# Reading a Nanobody Interface Swap by Swap: A Lipoyl-Binding Domain from Moraxella catarrhalis

The target is a lipoyl-binding domain-containing protein from Moraxella catarrhalis, and the sequence used here may be just one domain of it. In this family, the lipoyl group is typically carried on a lysine in an exposed turn.

Target sequence: MAEIKAPVFPESVQDGTIVEWHVAEGEAVSRDQLLAEVETDKVVLEIVAPDDGVITSIVKNVDDTVLSAEVVAIFEAGASASAGEAPSKDGELSKDEADKGTTIDPASVAAPVQPITHF

The binder is a nanobody, a single antibody domain that usually grips its target with three loops, CDR1, CDR2 and CDR3. Its residues are counted straight along the chain, not by an antibody numbering scheme.

Starting nanobody sequence: QVQLQESGGGLVQAGGSLRLSCAASGRIFRFMTMGWYRQAPGKERELVATIDSDGDDDYADSVRGRFTIARDNAKNTVYLQMNSLNPEDTAVYYCNARLYYYVTDYVREYWGQGTQVTVSS

Predicted structure:
């Protein structure tokens, strides 16, 4: 069991608020995968997975206040991120792309549809 | 998840004006750098204008002085006022949003579906 913590905040920022979780409890995650976003006074901070694993508990939910380096979730490190992980649907593609690089199917990933576009 | 929807495109005669709007969903609009890009048939998509989270705007040389970008954070909307239009401005115009994360150099980028602007001579 390992802790997922909010990042260290800039010196001018005292706290933040979770605005979105991109994964759910029980979901497998990959190292550096975006998990959540924290809104602060001036910037948005990302929370990423420190290693491959499975999210076992979300401690801070959407709209909860988060402090610098505070625990926000618990995960079981070392589990493979094997099922249903879809790349980000919005990738960094130019428009009409649909397409270059790892263009991702925007459909949510309830099933392991290739998020790569199927056009 | 941020979604962008453009409106305000259409047909306009040369010398005319048109105002595009882009409505964004989500709670983090005020942190985003918003932009307008355009793509004419057979050409690559090009940057038209940007406005960052502090309200600092910038423009492509081809539109500077004619186009104005503005944002309204209370309405989650960015606007492009296009004046003195000429036929070379004919293109599909796309709203773009970029979220720069603080801790890493990662950027998350979102695109609208585009709105057609046609300038007749």
């Amino acid at each position: 069991m390992a802790e997922i913590k909010a990042p260290v905040f800039p010196e001018s920022v005292q706290d933040g608020t979770i605005v979105e979780w991109h994964v759910a409890e029980g979901e497998a995650v990959s190292r550096d995968q975006l998990l959540a976003e924290v809104e602060t006074d001036k910037v948005v901070l990302e929370i990423v997975a420190p290693d491959d694993g499975v999210i076992t508990s979300i401690v801070k939910n959407v709209d909860d206040t988060v402090l610098s380096a505070e625990v926000v979730a618990i995960f079981e490190a070392g589990a493979s991120a094997s099922a249903g992980e879809a790349p980000s649907k919005d990738g960094e593609l130019s428009k009409d792309e649909a397409d270059k690089g790892t263009t991702i199917d925007p459909a949510s990933v309830a099933a392991p549809v290739q998020p790569i576009t199927h056009f | 998840q941020v979604q962008l929807q453009e409106s305000g495109g259409g047909l306009v005669q040369a010398g005319g004006s048109l105002r595009l709007s882009c409505a964004a969903s989500g709670r983090i609009f005020r942190f985003m750098t918003m932009g307008w890009y355009r793509q004419a048939p057979g050409k690559e998509r090009e940057l038209v204008a940007t406005i960052d989270s502090d309200g600092d705007d910038d423009y492509a040389d081809s539109v500077r002085g004619r186009f104005t970008i503005a944002r309204d954070n209370a309405k989650n909307t960015v606007y492009l006022q296009m004046n003195s239009l000429n036929p070379e401005d004919t293109a599909v115009y796309y709203c773009n949003a970029r979220l720069y994360y603080y801790v890493t150099d990662y950027v998350r980028e979102y695109w609208g579906q585009g709105t057609q602007v046609t300038v007749s001579s």

The site discussed here centers on two strand segments of the target, with Val19 and Glu20 on one and Glu37, Glu39, Val44, Leu45, Glu46 and Val48 along the other stretch. Loop residues such as Pro7, Asp32, Leu34, Lys42 and Val43 surround them. The surface therefore mixes greasy valines with many negative charges.

Structures and effects on binding alike are calculated here, not measured. At the outset, the model finds no placement of the nanobody that can be trusted, so the starting residues have no reliable contacts to describe.

## 1. Arg27Tyr

Arg27 sits in CDR1 of the nanobody. This swap trades its long, positively charged side chain for an aromatic, uncharged one. What Arg27 touches is unknown, since the starting pose is unsettled.

The swap is predicted to be harmful, and Arg27 stays. The new pose is no more trustworthy than the old, so no contact explains the result.

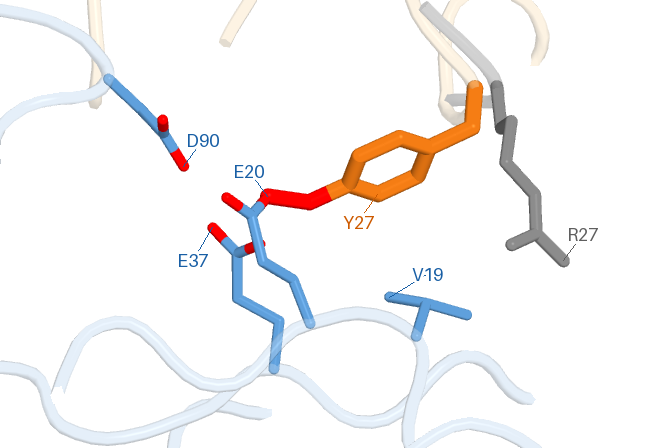
Close-up of Arg27Tyr, with the old side chain in gray, the new one in orange and the target's Val19, Glu20, Glu37 and Asp90 in blue. These views use one predicted model apiece and draw its polar contacts as dashes; the text follows the consensus of the predictions, so the two can differ.

## 2. Arg27His + Phe31Asp

Both positions are in CDR1. Histidine is smaller than arginine and less reliably charged, while aspartate replaces a large aromatic ring with a negative charge. The old contacts are again unknown.

Predicted affinity is lower for the pair, which is not kept. There is still no dependable pose. Adding a negative charge near an acidic surface may be part of the reason, but the two swaps cannot be separated.

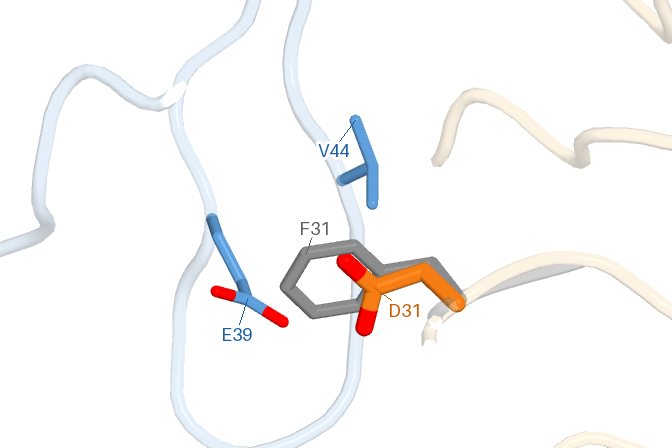
Close-up of Phe31Asp, with the target's Glu39 and Val44.

## 3. Phe31Met + Tyr101Phe

Methionine at position 31 is greasy but not aromatic. At position 101, in CDR3, phenylalanine keeps the ring of tyrosine and drops its hydroxyl. Neither old residue has a trustworthy contact yet.

Together the swaps are predicted to be harmless, with no real change, and the best design so far stands. Both replacements remain nonpolar, which may be why little changes, though without a settled pose this is only a guess.

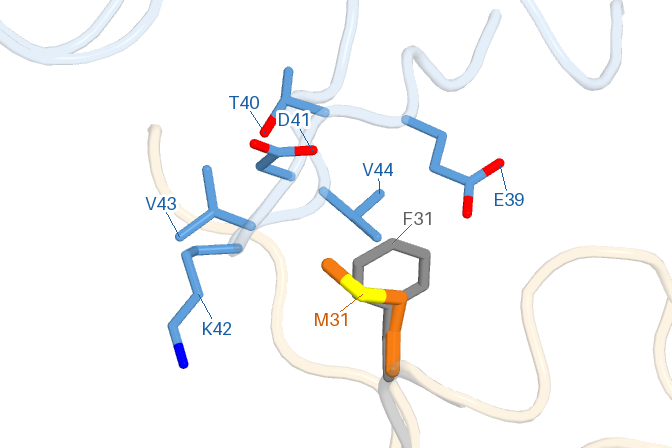
Close-up of Phe31Met, with the target's Glu39, Thr40, Asp41, Lys42, Val43 and Val44.

## 4. Tyr100Phe

Tyr100 is also in CDR3, and this swap removes only its hydroxyl. Its contacts before the change are not known.

This one too is predicted to be harmless, leaving the design about level, and it is not carried forward. The hydroxyl appears to matter little here, but the pose is still too uncertain to show why.

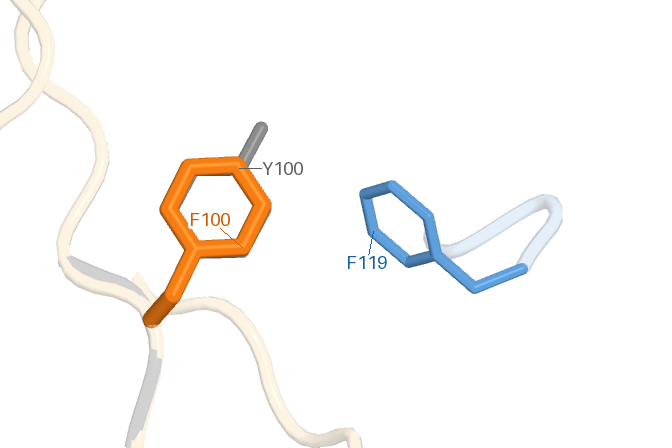
Close-up of Tyr100Phe, with the target's Phe119.

## 5. Arg27Gln + Arg30Tyr

Two CDR1 arginines change at once. Glutamine is polar but uncharged, and tyrosine is aromatic and uncharged. No reliable contacts exist for either arginine at this point.

Predicted affinity drops, and both arginines remain. Losing two positive charges beside an acidic target may contribute, but the model offers no firm pose to confirm it, and neither swap can be blamed alone.

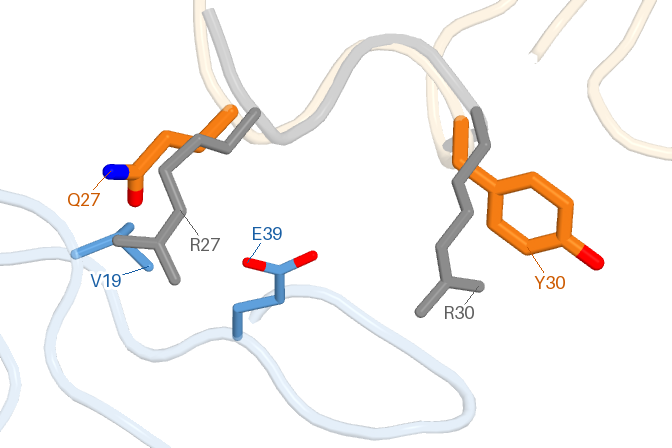
Close-up of Arg27Gln and Arg30Tyr, with the target's Val19 and Glu39.

## 6. Ile28Leu

Position 28 lies in CDR1 between the residues already discussed. Isoleucine and leucine have the same size and greasiness and differ only in where the side chain branches. Ile28 has no contacts that can be trusted.

The swap is predicted to be very helpful, a large gain, and Leu28 becomes part of the best design so far. The model now settles on a pose in which Leu28 lies against the target's Val19, Glu37, Glu39 and Val44. A nonpolar side chain suits the valines, but isoleucine is nonpolar too, so the contacts do not explain why the gain is so large.

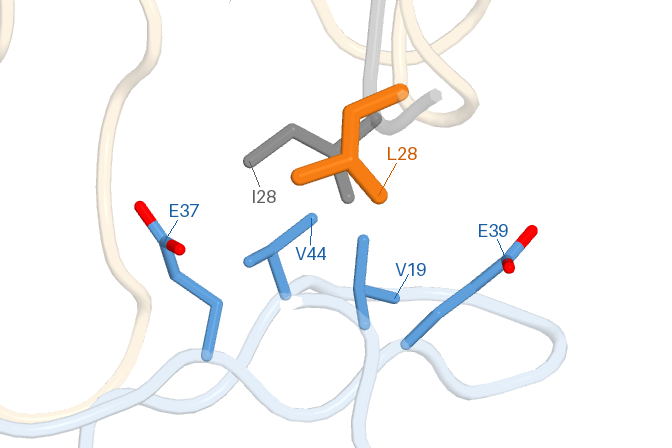
Close-up of Ile28Leu, with the target's Val19, Glu37, Glu39 and Val44.

## 7. Phe31Pro + Thr104Glu

With a settled pose, the old contacts can be read. Phe31 rests on the target's Glu39, Lys42, Val43 and Val44. Thr104, in CDR3, contacts Glu46 and hydrogen-bonds to it through both its backbone and its side chain. The swaps put a small ring at 31 and a negative charge at 104.

The pair is predicted to be severely harmful and is dropped. The confident pose disappears, so there are no new contacts to read. Glu104 would probably repel the target's Glu46, and Pro31 gives up an aromatic surface; either could be at fault.

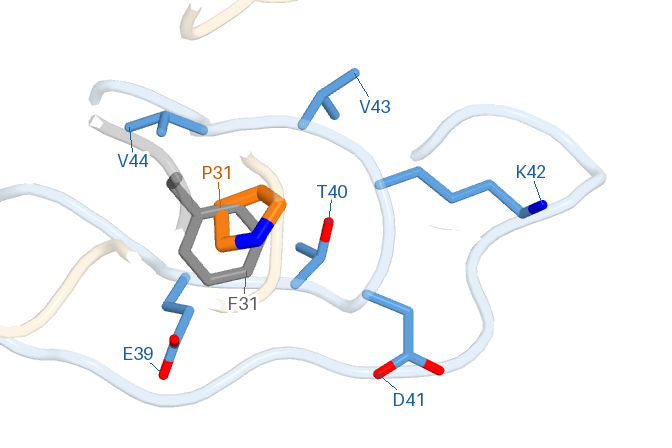
Close-up of Phe31Pro, with the target's Glu39, Thr40, Asp41, Lys42, Val43 and Val44.

## 8. Leu28Tyr

Leu28 nestles against Val19, Glu37, Glu39 and Val44 of the target. Tyrosine is bulkier and brings a hydroxyl.

Predicted affinity is far lower, so Leu28 stays. Surprisingly, Tyr28 keeps all four contacts and adds a hydrogen bond to Glu37. The pose shifts, however: the nanobody's Arg27 exchanges a salt bridge with the target's Asp63 for one with Glu20, and Val107 and Glu109 make new contacts with the target's Asp96 and Glu92. The extra bulk may force this shift, but the contacts alone do not account for so large a loss.

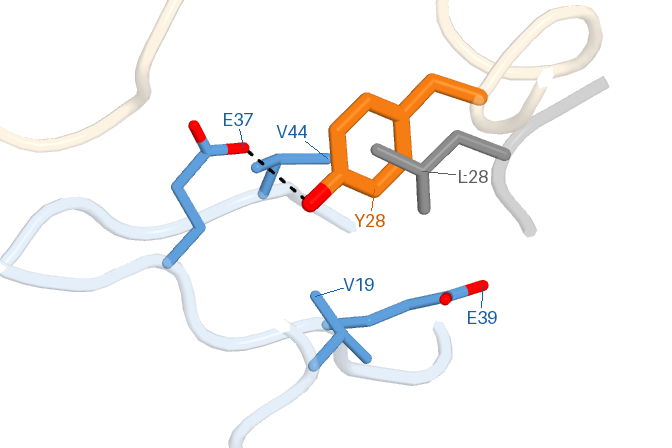
Close-up of Leu28Tyr, with the target's Val19, Glu37, Glu39 and Val44.

## 9. Leu99Lys

Leu99 belongs to CDR3 and lies against the target's Val44. Lysine replaces this greasy side chain with a long, positively charged one.

The swap is predicted to be helpful, and Lys99 is carried forward. It gives up Val44 and forms a salt bridge with the target's Glu37, a likely reason for the gain. The pose also moves, bringing Tyr106, Val107 and Glu109 of the nanobody into contact with the target's Thr103, Ile104 and Thr102, so the credit may be shared.

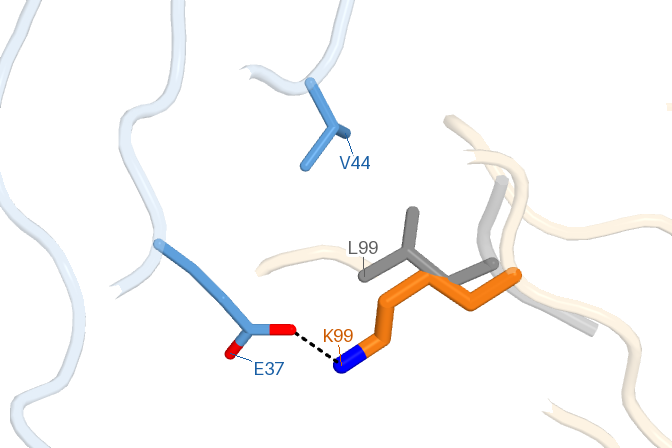
Close-up of Leu99Lys, with the target's Glu37 and Val44.

## 10. Asp57Thr

Asp57 is in CDR2 and has no steady contact with the target. Threonine removes its negative charge.

Predicted affinity is essentially unchanged, and the best design so far keeps Asp57. Thr57 has no steady contact either, which fits a harmless swap at a position away from the interface.

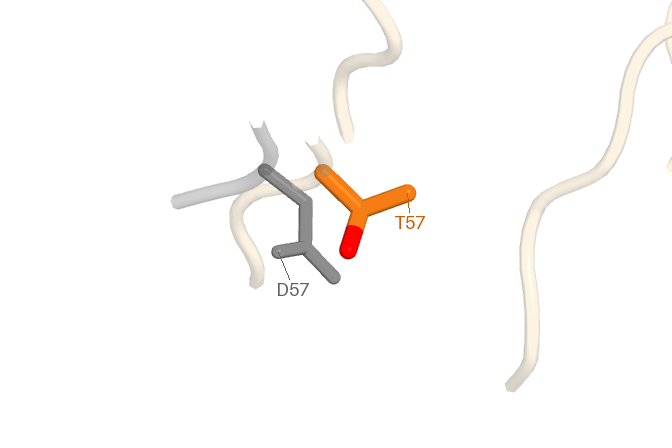
Close-up of Asp57Thr, where no target residue is close enough to be drawn.

## 11. Glu109Asp

Late in CDR3, Glu109 pairs backbone to backbone with the target's Thr102 and lies against Ile104. Aspartate keeps the charge on a shorter side chain.

This small-looking change is predicted to be severely harmful, and Glu109 remains. Asp109 has only a marginal contact with the target's Ala98. The pose shifts, and Leu28, Tyr101 and Tyr102 lose contacts with Glu37, Val44 and Pro10, while Tyr101 and Thr104 move onto Leu34 and Tyr102 gains a backbone hydrogen bond to Glu46. The shorter side chain may fail to hold the loop in place.

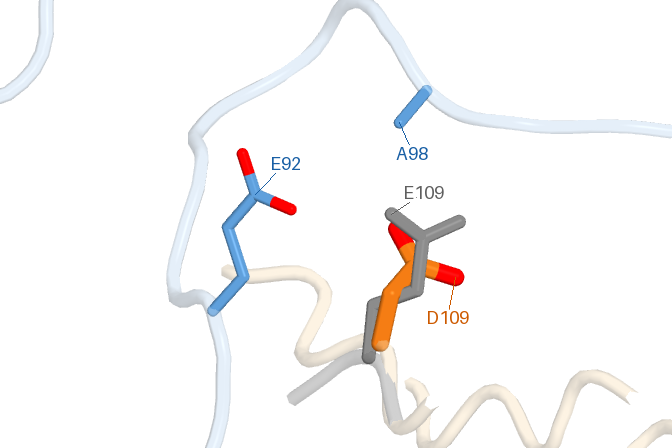
Close-up of Glu109Asp, with the target's Glu92 and Ala98.

## 12. Leu28Val

Leu28 still lies against Val19, Glu37, Glu39 and Val44. Valine is equally nonpolar but shorter.

Predicted affinity falls sharply, and the swap is rejected. Val28 reaches only Glu39 and Val44, probably because it is too small to span the whole patch. The pose shifts as well, and a new backbone hydrogen bond from Tyr102 to Glu46 does not make up the loss.

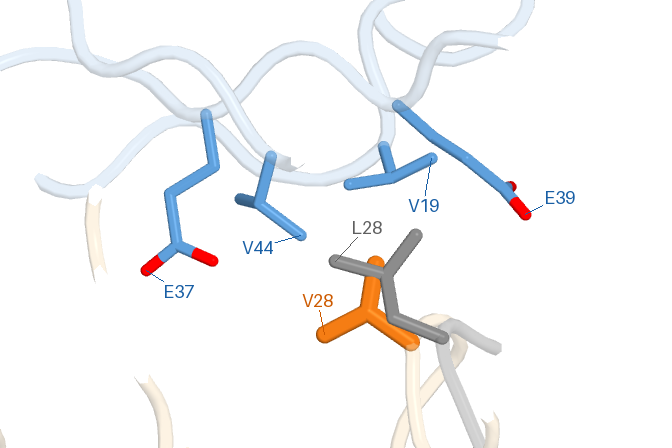
Close-up of Leu28Val, with the target's Val19, Glu37, Glu39 and Val44.

## 13. Arg27Ala

In the settled pose, Arg27 lies against the target's Val19 and forms a salt bridge with Asp63. Alanine removes both the charge and most of the side chain.

The prediction is strongly harmful, so Arg27 is retained. Ala27 still touches Val19, but the salt bridge is gone, which likely explains much of the loss. The pose also shifts, and the nanobody's Tyr110 leaves the target's Gly101.

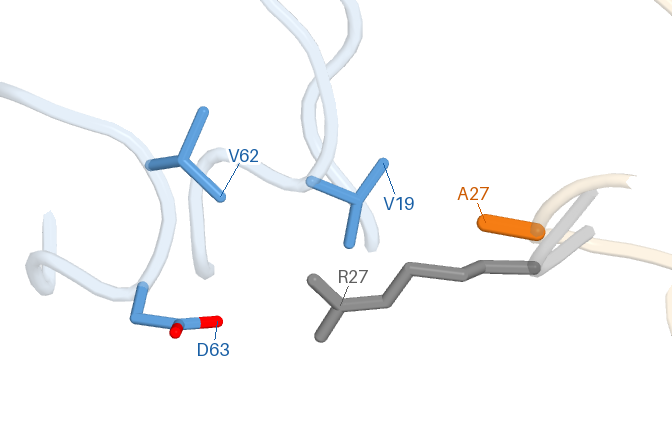
Close-up of Arg27Ala, with the target's Val19, Val62 and Asp63.

## 14. Asp105Ala

Asp105, in CDR3, only grazes the target's Glu46 and Pro106. Alanine is smaller and uncharged.

Nothing much happens: the swap is predicted to be harmless, and it is not adopted. Ala105 still grazes Glu46. A residue with so little contact probably has little to lose.

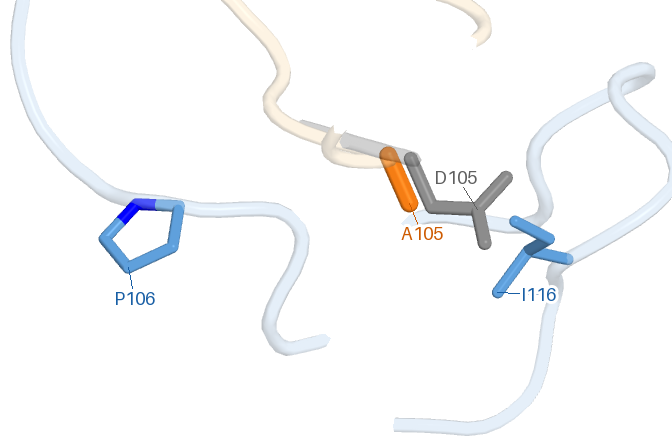
Close-up of Asp105Ala, with the target's Pro106 and Ile116.

## 15. Asp57Thr + Thr104Arg

Asp57 again has no steady contact. Thr104 lies against the target's Glu46, with hydrogen bonds from both its backbone and its side chain. Arginine there is much longer and positively charged.

Predicted affinity is higher, and both swaps enter the best design so far. Arg104 keeps the backbone hydrogen bond to Glu46, lies against Glu46 and Val48, and gains a salt bridge with Asp32. Since Asp57Thr alone changed nothing in this same background, Arg104 is the likelier source of the gain. The pose shifts too, adding contacts from Tyr102 and Tyr106 to Glu46 and from Val103 to Leu45.

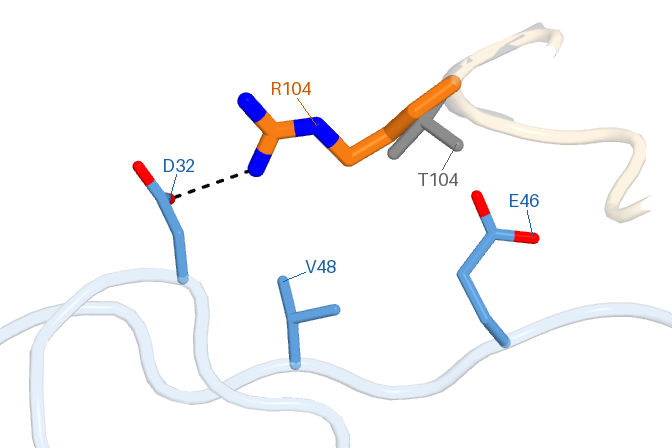
Close-up of Thr104Arg, with the target's Asp32, Glu46 and Val48.

## 16. Val103Pro

Val103, in CDR3, lies against the target's Pro7, Leu45 and Glu46, and its backbone hydrogen-bonds to Glu46. Proline is also nonpolar, but its ring stiffens the backbone.

The swap is predicted to be severely harmful, and Val103 stays. Pro103 has no steady contact. As the pose shifts, backbone hydrogen bonds from Gln1 to Glu20 and from Tyr102 to Glu46 vanish, along with Arg104's salt bridge to Asp32; a new one between Arg108 and Glu46 does not compensate. A stiffened backbone may suit this loop poorly.

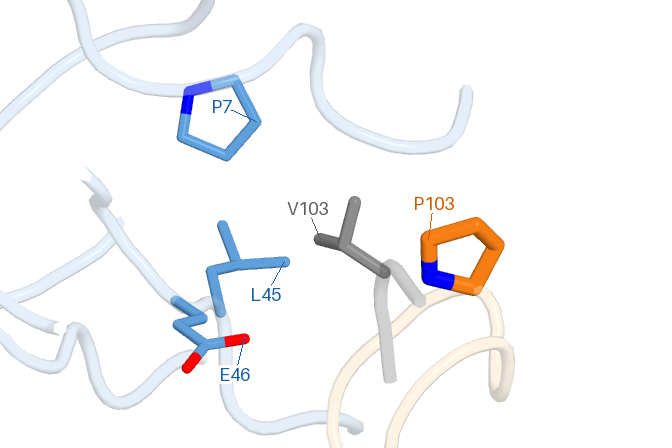
Close-up of Val103Pro, with the target's Pro7, Leu45 and Glu46.

## 17. Arg27Tyr

The swap from the first step returns, now in a design with a settled pose. Arg27 lies against Val19 and forms its salt bridge with the target's Asp63.

It is again predicted to be harmful, this time by a large margin, and Arg27 remains. Tyr27 keeps Val19 but cannot replace the charge pairing with Asp63, the likely reason for the loss. The pose shifts here too.

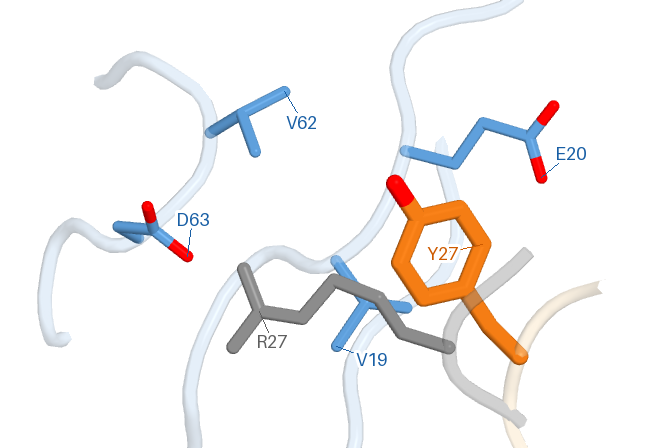
Close-up of Arg27Tyr, with the target's Val19, Glu20, Val62 and Asp63.

## The final design

The overall best is the design from step 15, which carries Ile28Leu, Asp57Thr, Leu99Lys and Thr104Arg. It is predicted to bind far better than the start, in a pose the model now holds with confidence.

Final nanobody sequence: QVQLQESGGGLVQAGGSLRLSCAASGRLFRFMTMGWYRQAPGKERELVATIDSDGDTDYADSVRGRFTIARDNAKNTVYLQMNSLNPEDTAVYYCNARKYYYVRDYVREYWGQGTQVTVSS

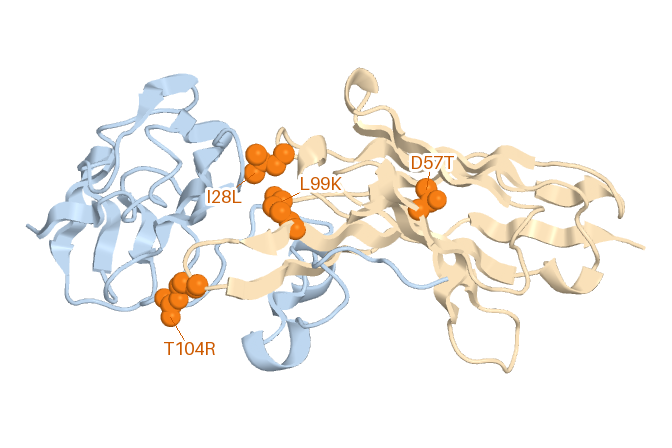
The whole final complex, with the target in pale blue, the binder in pale orange and the side chains that differ from the start as orange spheres.

## What this target wants from a binder

The predictions favor positive charges placed to meet the target's acids. Arg27 pairs with Asp63, Lys99 with Glu37 and Arg104 with Asp32. Every replacement tried at position 27 lowers predicted affinity, although two of them came with other swaps. Arg30 pairs with Glu39 in the final model, but it was changed only alongside Arg27.

Between these charges, the site favors nonpolar side chains of the right size. At position 28, leucine is predicted to do better than isoleucine, valine or tyrosine. Phe31 covers Lys42, Val43 and Val44, yet its own importance is unsettled, because it was never changed alone. In CDR3, Tyr101, Tyr102 and Val103 contact the strand from Glu37 to Glu46, and backbone hydrogen bonds to Glu46 help hold the loop there.

The predictions advise against proline at position 103 and against shortening Glu109, though Glu109 is not among the main contacts of the final model. Negative charge facing the glutamates looks risky, but Asp31 and Glu104 were each tried only with a second swap. Positions 57 and 105 appear tolerant, so they offer little to gain from the swaps tried.